The target is a DUF302 domain-containing protein: MTGPDAGAQPGYAIAVTVDRPFAQVLSATRDALAAEGFGVLTEIDMQATLKAKIGADIAPQVILGACRPPLAHAALLAEPSIGLLLPCNVVVRSVAGDRTRVETIDPAIMVSVTDNPDLQAVATEARARLTSALGSLTQSPPTP

The starting design is an 81-residue minibinder: NHPFTPEEKARRRRDNQQLLADIQNQMVMVREAIARKKRRLAAGREGNMGEIARVVKDLEDWLPRLKEQEALTQAAAAALN

The predicted pose of the binder on its target:
Amino acid sequence: MTGPDAGAQPGYAIAVTVDRPFAQVLSATRDALAAEGFGVLTEIDMQATLKAKIGADIAPQVILGACRPPLAHAALLAEPSIGLLLPCNVVVRSVAGDRTRVETIDPAIMVSVTDNPDLQAVATEARARLTSALGSLTQSPPTP
Amino acid sequence: NHPFTPEEKARRRRDNQQLLADIQNQMVMVREAIARKKRRLAAGREGNMGEIARVVKDLEDWLPRLKEQEALTQAAAAALN
């Protein structure tokens, strides 16, 4: 509960770092988002793309564009320009050997950026669901 | 020389274009929000000036990360064309 995950994240983000290989965490992240009702609309494999095209070597990194349609709809009704901040991009990246970080923007930023308090309920629910999804990644998996 | 199927290439291009648009839109909104909040701080008339300053710091910390992500995404987009 305590430790670097709670104290290491920037003020604009929700993040966890787990001691598991990148591929396992990427798969678990998709499942965790789906369990909270987020569909993954877009997926970008940054490592493969940059390696193939400019020869750059970066650690594994995938960006998932996650959307929960009822929340997105409520947000758009409250603030039509909020579409500029949707969908939520969830970054999964390797930070060392078998350590993987998952991070996303804190949805509270929606209220801060727009100064629109009508977004508060949507932001609160989105934050709770994303926190639950990312928190599930720190759970011990079942024994193999 | 691309091993992706035509459908895979089209999907990757759409995903990349969407992400780039998202990042650019986010930077516009963030810059505008920073400017508004800094004007509020300069006016000094609100009871929660500490909170406004903290939000400005968070947005200013986020902006360089958005610029880094934009650069990476632009490079990836160029590779898919």

The binder's two helices lie across target strands bearing Ile44, Ile63 and Ile105. Around these, the target offers a hydrophobic patch (Leu84, Leu85, Val113), loops carrying Tyr12, Pro87 and Asp115, and a helix carrying Lys53. Every effect on binding described here, like every structure, is computed rather than measured. Replaced residues always belong to the binder, and the residues they touch belong to the target.

## Mutant 1

Q: Binder Asp15 touches target Thr42 and hydrogen-bonds to the Glu43 backbone, Leu59 rests on Ile109 and Val113, and Ala79 meets Thr49 and Lys53. What does Asp15→Gln + Leu59→Val + Ala79→Lys do?

A: Predicted affinity decreases sharply, and no reliable binding pose emerges. Shorter valine may miss its hydrophobic partners and lysine may repel Lys53, but the effects cannot be separated.

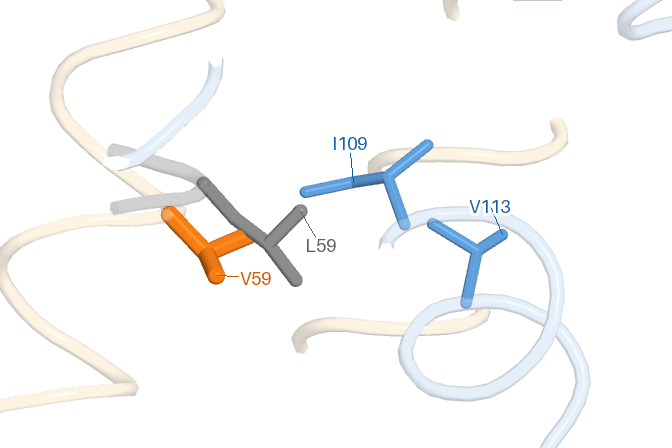
Leu59→Val overlaid on the earlier pose, with the old side chain gray, the new one orange, and target Ile109 and Val113 blue. These views use one predicted model apiece and draw its polar contacts as dashes; the text counts only contacts that most of the models share.

## Mutant 2

Q: Asp22, in the binder's first helix, grazes target Leu84, Leu86 and Pro87. How does Asp22→Gln fare?

A: Predicted affinity increases greatly, making this the best design so far. Gln22 hydrogen-bonds to Asn89 and the backbone of Leu85, Leu86 and Pro87. Its longer reach probably helps, as does an amide that can both donate and accept hydrogen bonds.

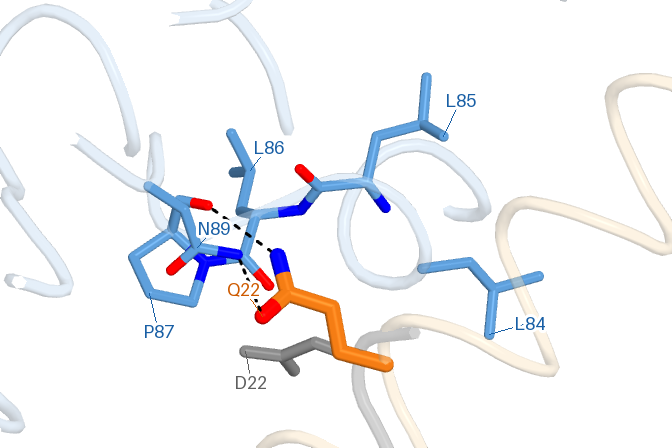
Asp22→Gln beside target Leu84 through Pro87 and Asn89.

## Mutant 3

Q: With Gln22 making those hydrogen bonds, what follows from Gln22→Trp?

A: Predicted affinity is lower, so glutamine stays. Tryptophan lies against target Leu85, Leu86 and Asn89 but hydrogen-bonds only to the Leu85 and Pro87 backbone. The added packing apparently cannot repay the lost bonds.

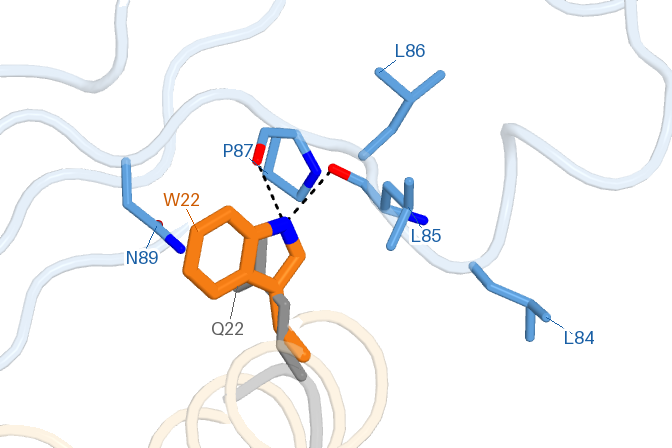
Gln22→Trp beside target Leu84 through Pro87 and Asn89.

## Mutant 4

Q: Leu80, near the end of the binder's second helix, touches target Thr49. What about Leu80→Val?

A: Predicted affinity is essentially unchanged, and leucine is kept. Valine makes no lasting contact, suggesting that this one contributes little.

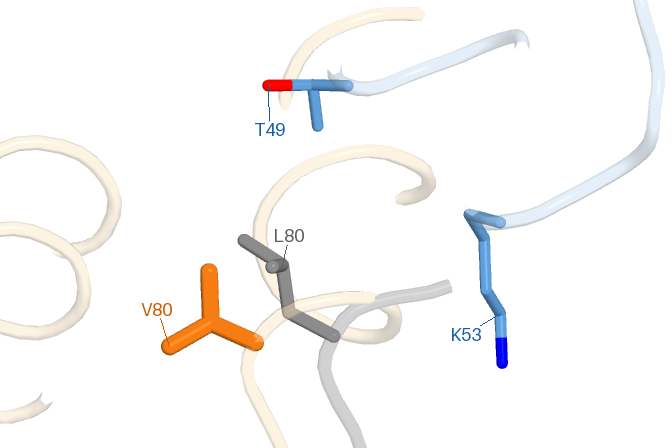
Leu80→Val near target Thr49 and Lys53.

## Mutant 5

Q: Binder Asn25 touches target Leu84, Lys37 bonds to Asp115 and the Ser112 backbone, and Gln69 brushes Met46, Gln61 and Ile63. What comes of Asn25→Trp + Lys37→Asn + Gln69→Ser?

A: The predicted effect is strongly negative, and the binder cannot be placed with confidence. Losing the Asp115 salt bridge or crowding Leu84 with tryptophan could be responsible.

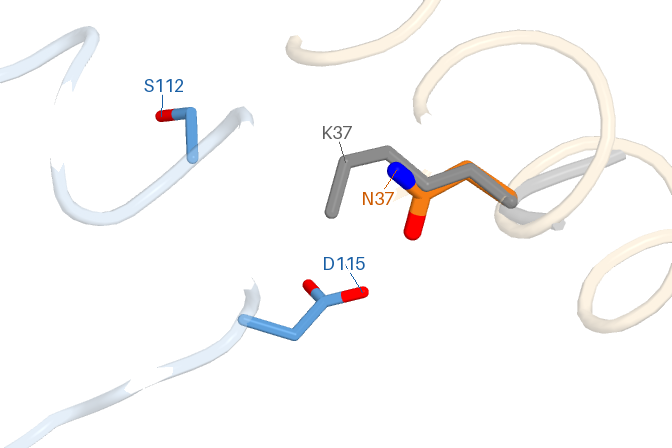
Lys37→Asn overlaid on the earlier pose, with target Ser112 and Asp115.

## Mutant 6

Q: His2, in the binder's opening loop, has no stable target partner. What does His2→Phe do?

A: Predicted affinity holds about level, and histidine remains. Phenylalanine finds no partner either.

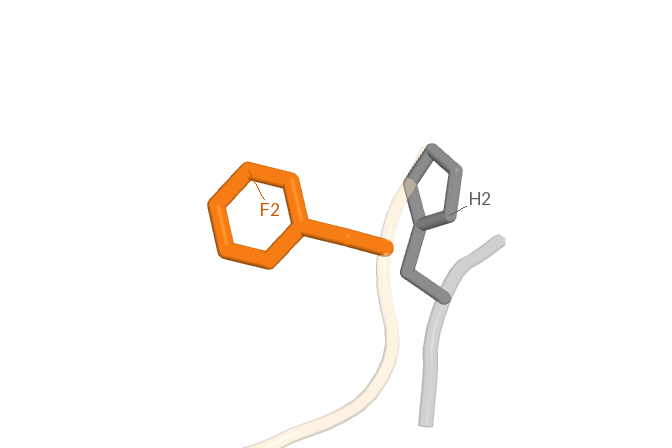
His2→Phe with the old binder overlaid on the new pose and no target residue near enough to draw.

## Mutant 7

Q: Binder Gln22 bonds to the target's Pro87 region, Leu72 skims Met46, Leu50 and Gln61, and Ala79 touches Lys53. How does Gln22→Met + Leu72→Arg + Ala79→Glu compare?

A: Predicted affinity is far lower, with no trustworthy pose. Methionine cannot reproduce glutamine's hydrogen bonds, a plausible cause, though the new charges may contribute.

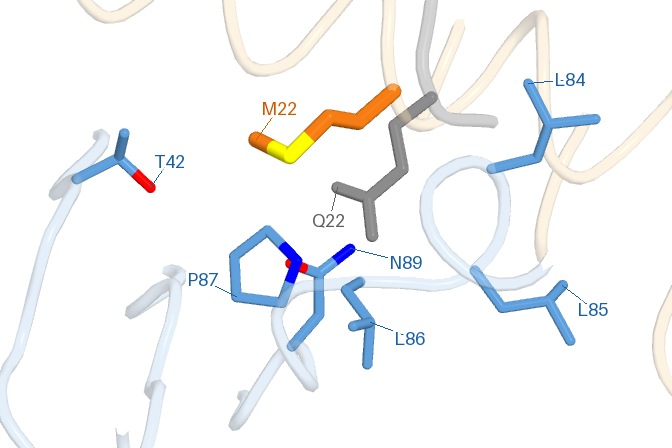
Gln22→Met with target Thr42, Leu84 through Pro87, and Asn89.

## Mutant 8

Q: Arg65, in the binder's second helix, only grazes target Tyr12. What happens with Arg65→Val?

A: The predicted effect is roughly neutral, and arginine stays. Valine settles against Tyr12, apparently for little net benefit.

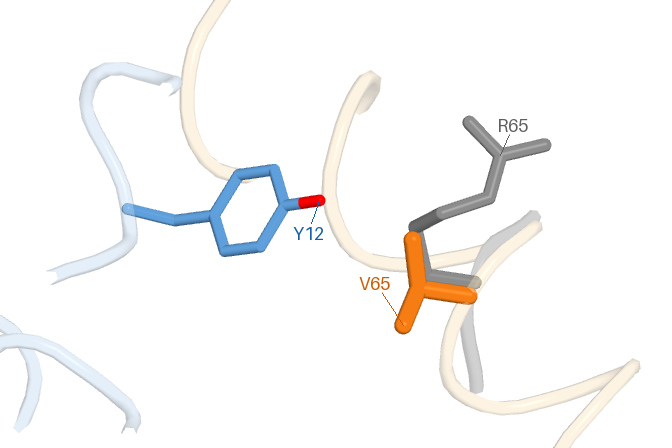
Arg65→Val beside target Tyr12.

## Mutant 9

Q: Binder Leu19 rests on target Ile44, Gln22 holds its hydrogen-bond network, and Arg36 bonds to Asp115 and the Val113 backbone. What about Leu19→Phe + Gln22→Glu + Arg36→Met?

A: Predicted affinity decreases. Phe19 adds contacts with Ile63 and Asn89, but Glu22 hydrogen-bonds only to Asn89, and Met36 hardly reaches Asp115. The lost backbone bonds and salt bridge probably outweigh the new packing.

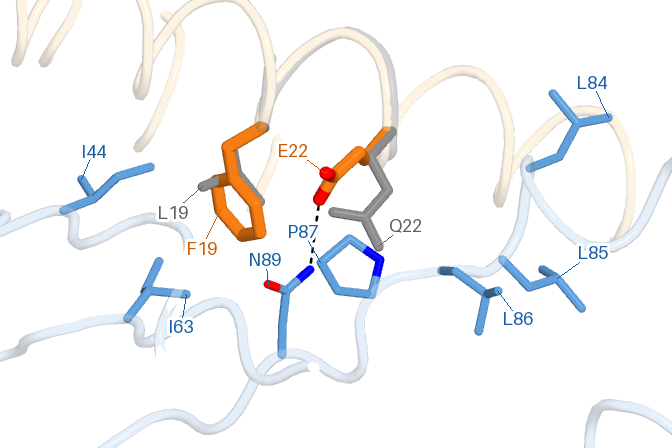
Gln22→Glu + Leu19→Phe with target Ile44, Ile63, Leu84 through Pro87, and Asn89.

## Mutant 10

Q: Binder His2 lacks a steady partner, while Val55 and Ala75 lightly touch target Ser112 and Leu50, respectively. What does His2→Asp + Val55→Gln + Ala75→Lys do?

A: Predicted affinity is higher, and all three carry forward. Asp2 forms a salt bridge with Lys53, Gln55 rests against Ser112, and Lys75 lies on Leu50 and Ile54, presumably using its hydrocarbon stem. Binder Pro3 and Phe4 also gain contacts with target Ala52 and Lys53. No single replacement can take the credit.

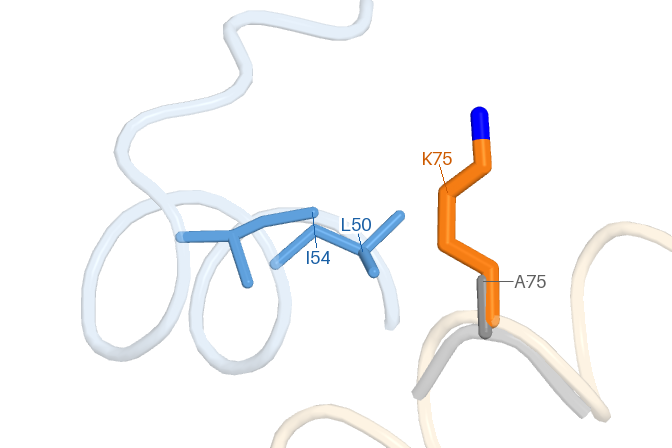
Ala75→Lys beside target Leu50 and Ile54.

## Mutant 11

Q: Lys9, in the binder's first helix, sits close to target Lys53. How does Lys9→Thr fare?

A: The predicted effect is positive, and threonine joins the best design so far. Thr9 hydrogen-bonds to Lys53, which binder Leu80 now touches too. The likely gain comes from trading charge repulsion for a polar bond.

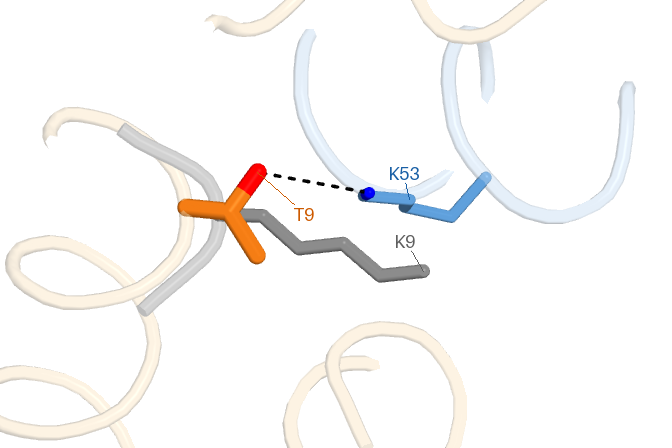
Lys9→Thr beside target Lys53.

## Mutant 12

Q: Binder Asp2 pairs with target Lys53, Ala33 touches Val113, and Asp61 touches Tyr12. What follows from Asp2→Glu + Ala33→Arg + Asp61→Leu?

A: Predicted affinity decreases steeply. Arg33 bonds to Asp115 and the Val113 backbone, and Leu61 stays on Tyr12. However, Glu2 loses the salt bridge, and binder Arg36 and Gln22 lose their backbone bonds to Val113 and Leu85. The new contacts may come at the expense of established ones.

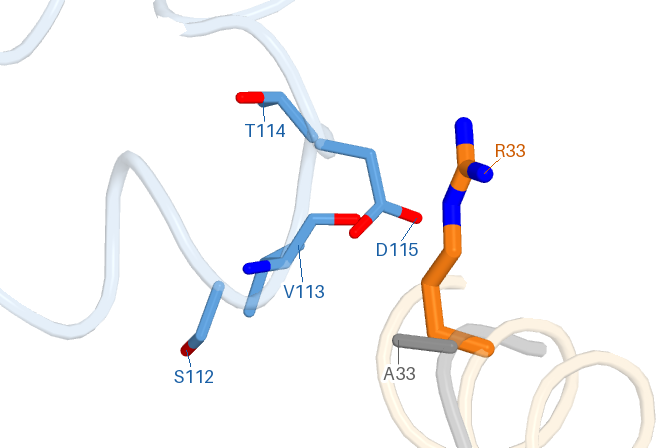
Ala33→Arg beside target Ser112 through Asp115.

## Mutant 13

Q: Binder Asp15 lies on target Thr42 and Ile44, Trp62 covers Tyr12, Ile105 and Ile109, and Gln69 has no consistent contact. What about Asp15→Leu + Trp62→Phe + Gln69→Met?

A: Predicted affinity increases, and all three are kept. Leu15 retains both partners, Phe62 keeps Tyr12 and Ile105, and Met69 reaches Ile63. Binder Leu59 now meets Ile109, and binder Arg65 pairs with Glu103, though near the like-charged Arg93. Together, the nonpolar replacements probably suit these largely hydrophobic strands better.

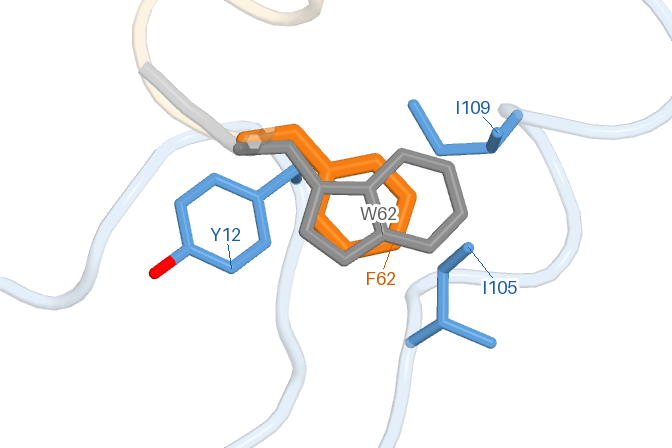
Trp62→Phe among target Tyr12, Ile105 and Ile109.

## Mutant 14

Q: Binder Arg40 pairs with target Asp115, Met69 touches Ile63, and Leu80 meets Thr49 and Lys53. What does Arg40→Glu + Met69→Leu + Leu80→Phe do?

A: The predicted effect is negative. Glu40 puts a like charge beside Asp115, Leu69 merely brushes Gln61, and Phe80 keeps the same partners. Repulsion and the lost Ile63 contact are both plausible causes.

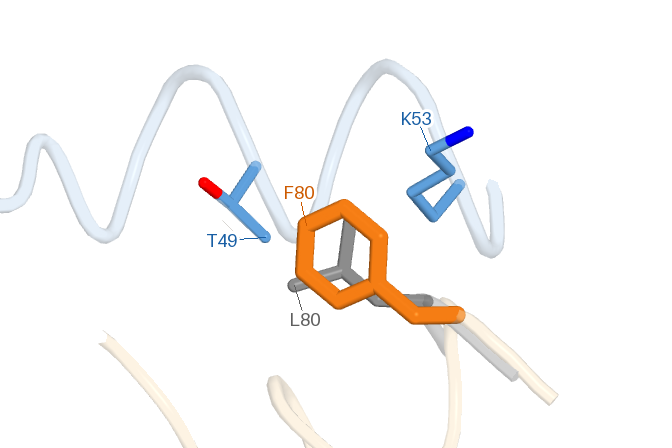
Leu80→Phe beside target Thr49 and Lys53.

## Mutant 15

Q: Binder Pro3 touches target Ala52, Asp58 touches Gly11, and Lys75 spans Leu50 and Ile54. How does Pro3→Glu + Asp58→Glu + Lys75→Ala compare?

A: Predicted affinity is lower. Glu58 adds contacts with Tyr12 and Ile109 and a hydrogen bond to Ser112, but Glu3 disengages, Ala75 scarcely reaches Leu50, and binder Thr9 loses its bond to Lys53. Losses along that target helix seem to dominate.

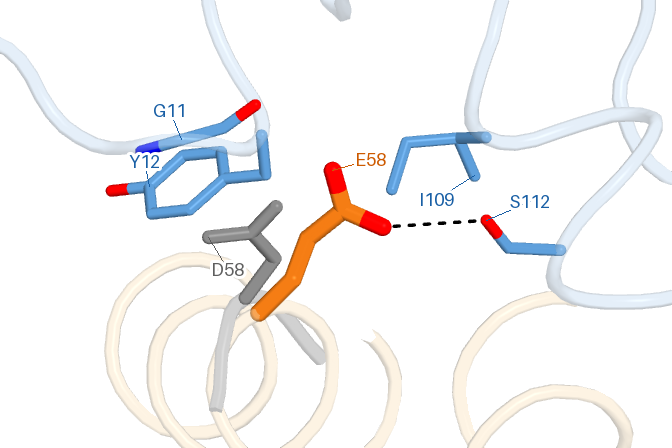
Asp58→Glu with target Gly11, Tyr12, Ile109 and Ser112.

## Mutant 16

Q: Binder Leu15 rests on target Thr42 and Ile44, Gln22 bonds around Pro87, and Phe62 meets Tyr12 and Ile105. What comes of Leu15→His + Gln22→Tyr + Phe62→Leu?

A: Predicted affinity is much lower. His15 trades Ile44 for a bond to the Glu43 backbone, Leu62 keeps both partners, and Tyr22 simply leans on Leu86. Losing glutamine's network is a likely contributor, though it is not isolated here.

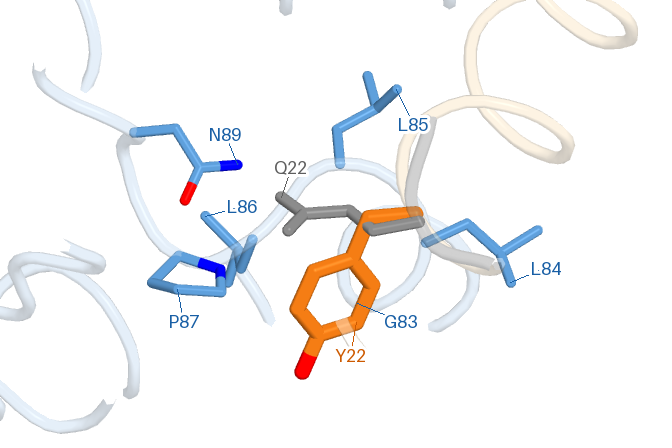
Gln22→Tyr beside target Gly83 through Pro87 and Asn89.

## What this target wants

The best design overall is mutant 13, with far higher predicted affinity than the start and a confidently modelled interface. It carries His2→Asp + Lys9→Thr + Asp15→Leu + Asp22→Gln + Val55→Gln + Trp62→Phe + Gln69→Met + Ala75→Lys.

Its sequence is: NDPFTPEETARRRRLNQQLLAQIQNQMVMVREAIARKKRRLAAGREGNMGEIARQVKDLEDFLPRLKEMEALTQKAAAALN

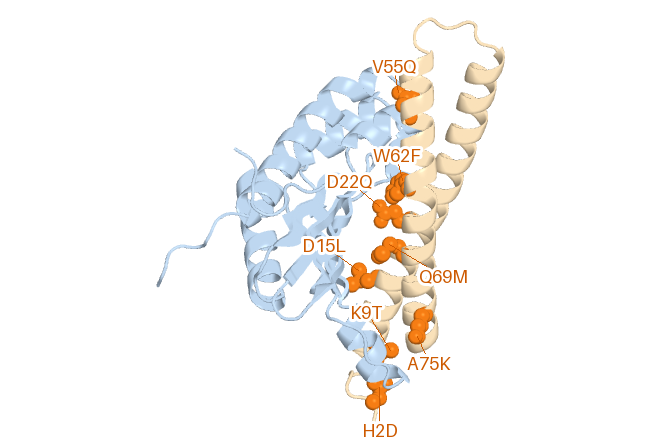
The final complex, with the target pale blue, the binder pale orange, and side chains that differ from the start as orange spheres.

Most clearly, the predictions favor glutamine at binder position 22, bonding to target Asn89 and the backbone from Leu85 to Pro87. They also favor a small polar residue at position 9, facing target Lys53.

Evidence elsewhere rests on grouped replacements and modelled contacts. It favors nonpolar side chains at binder positions 15, 19, 62 and 69 over the target's strands, and at 29 and 59 against its hydrophobic helical surfaces. It also supports positive charges at 36, 37 and 40 around target Asp115, aspartate at 2 near Lys53, and a long side chain at 75 across Leu50 and Ile54.

The predictions argue against replacing Gln22, placing like charges beside target Lys53 or Asp115, and adding contacts at the cost of existing backbone hydrogen bonds.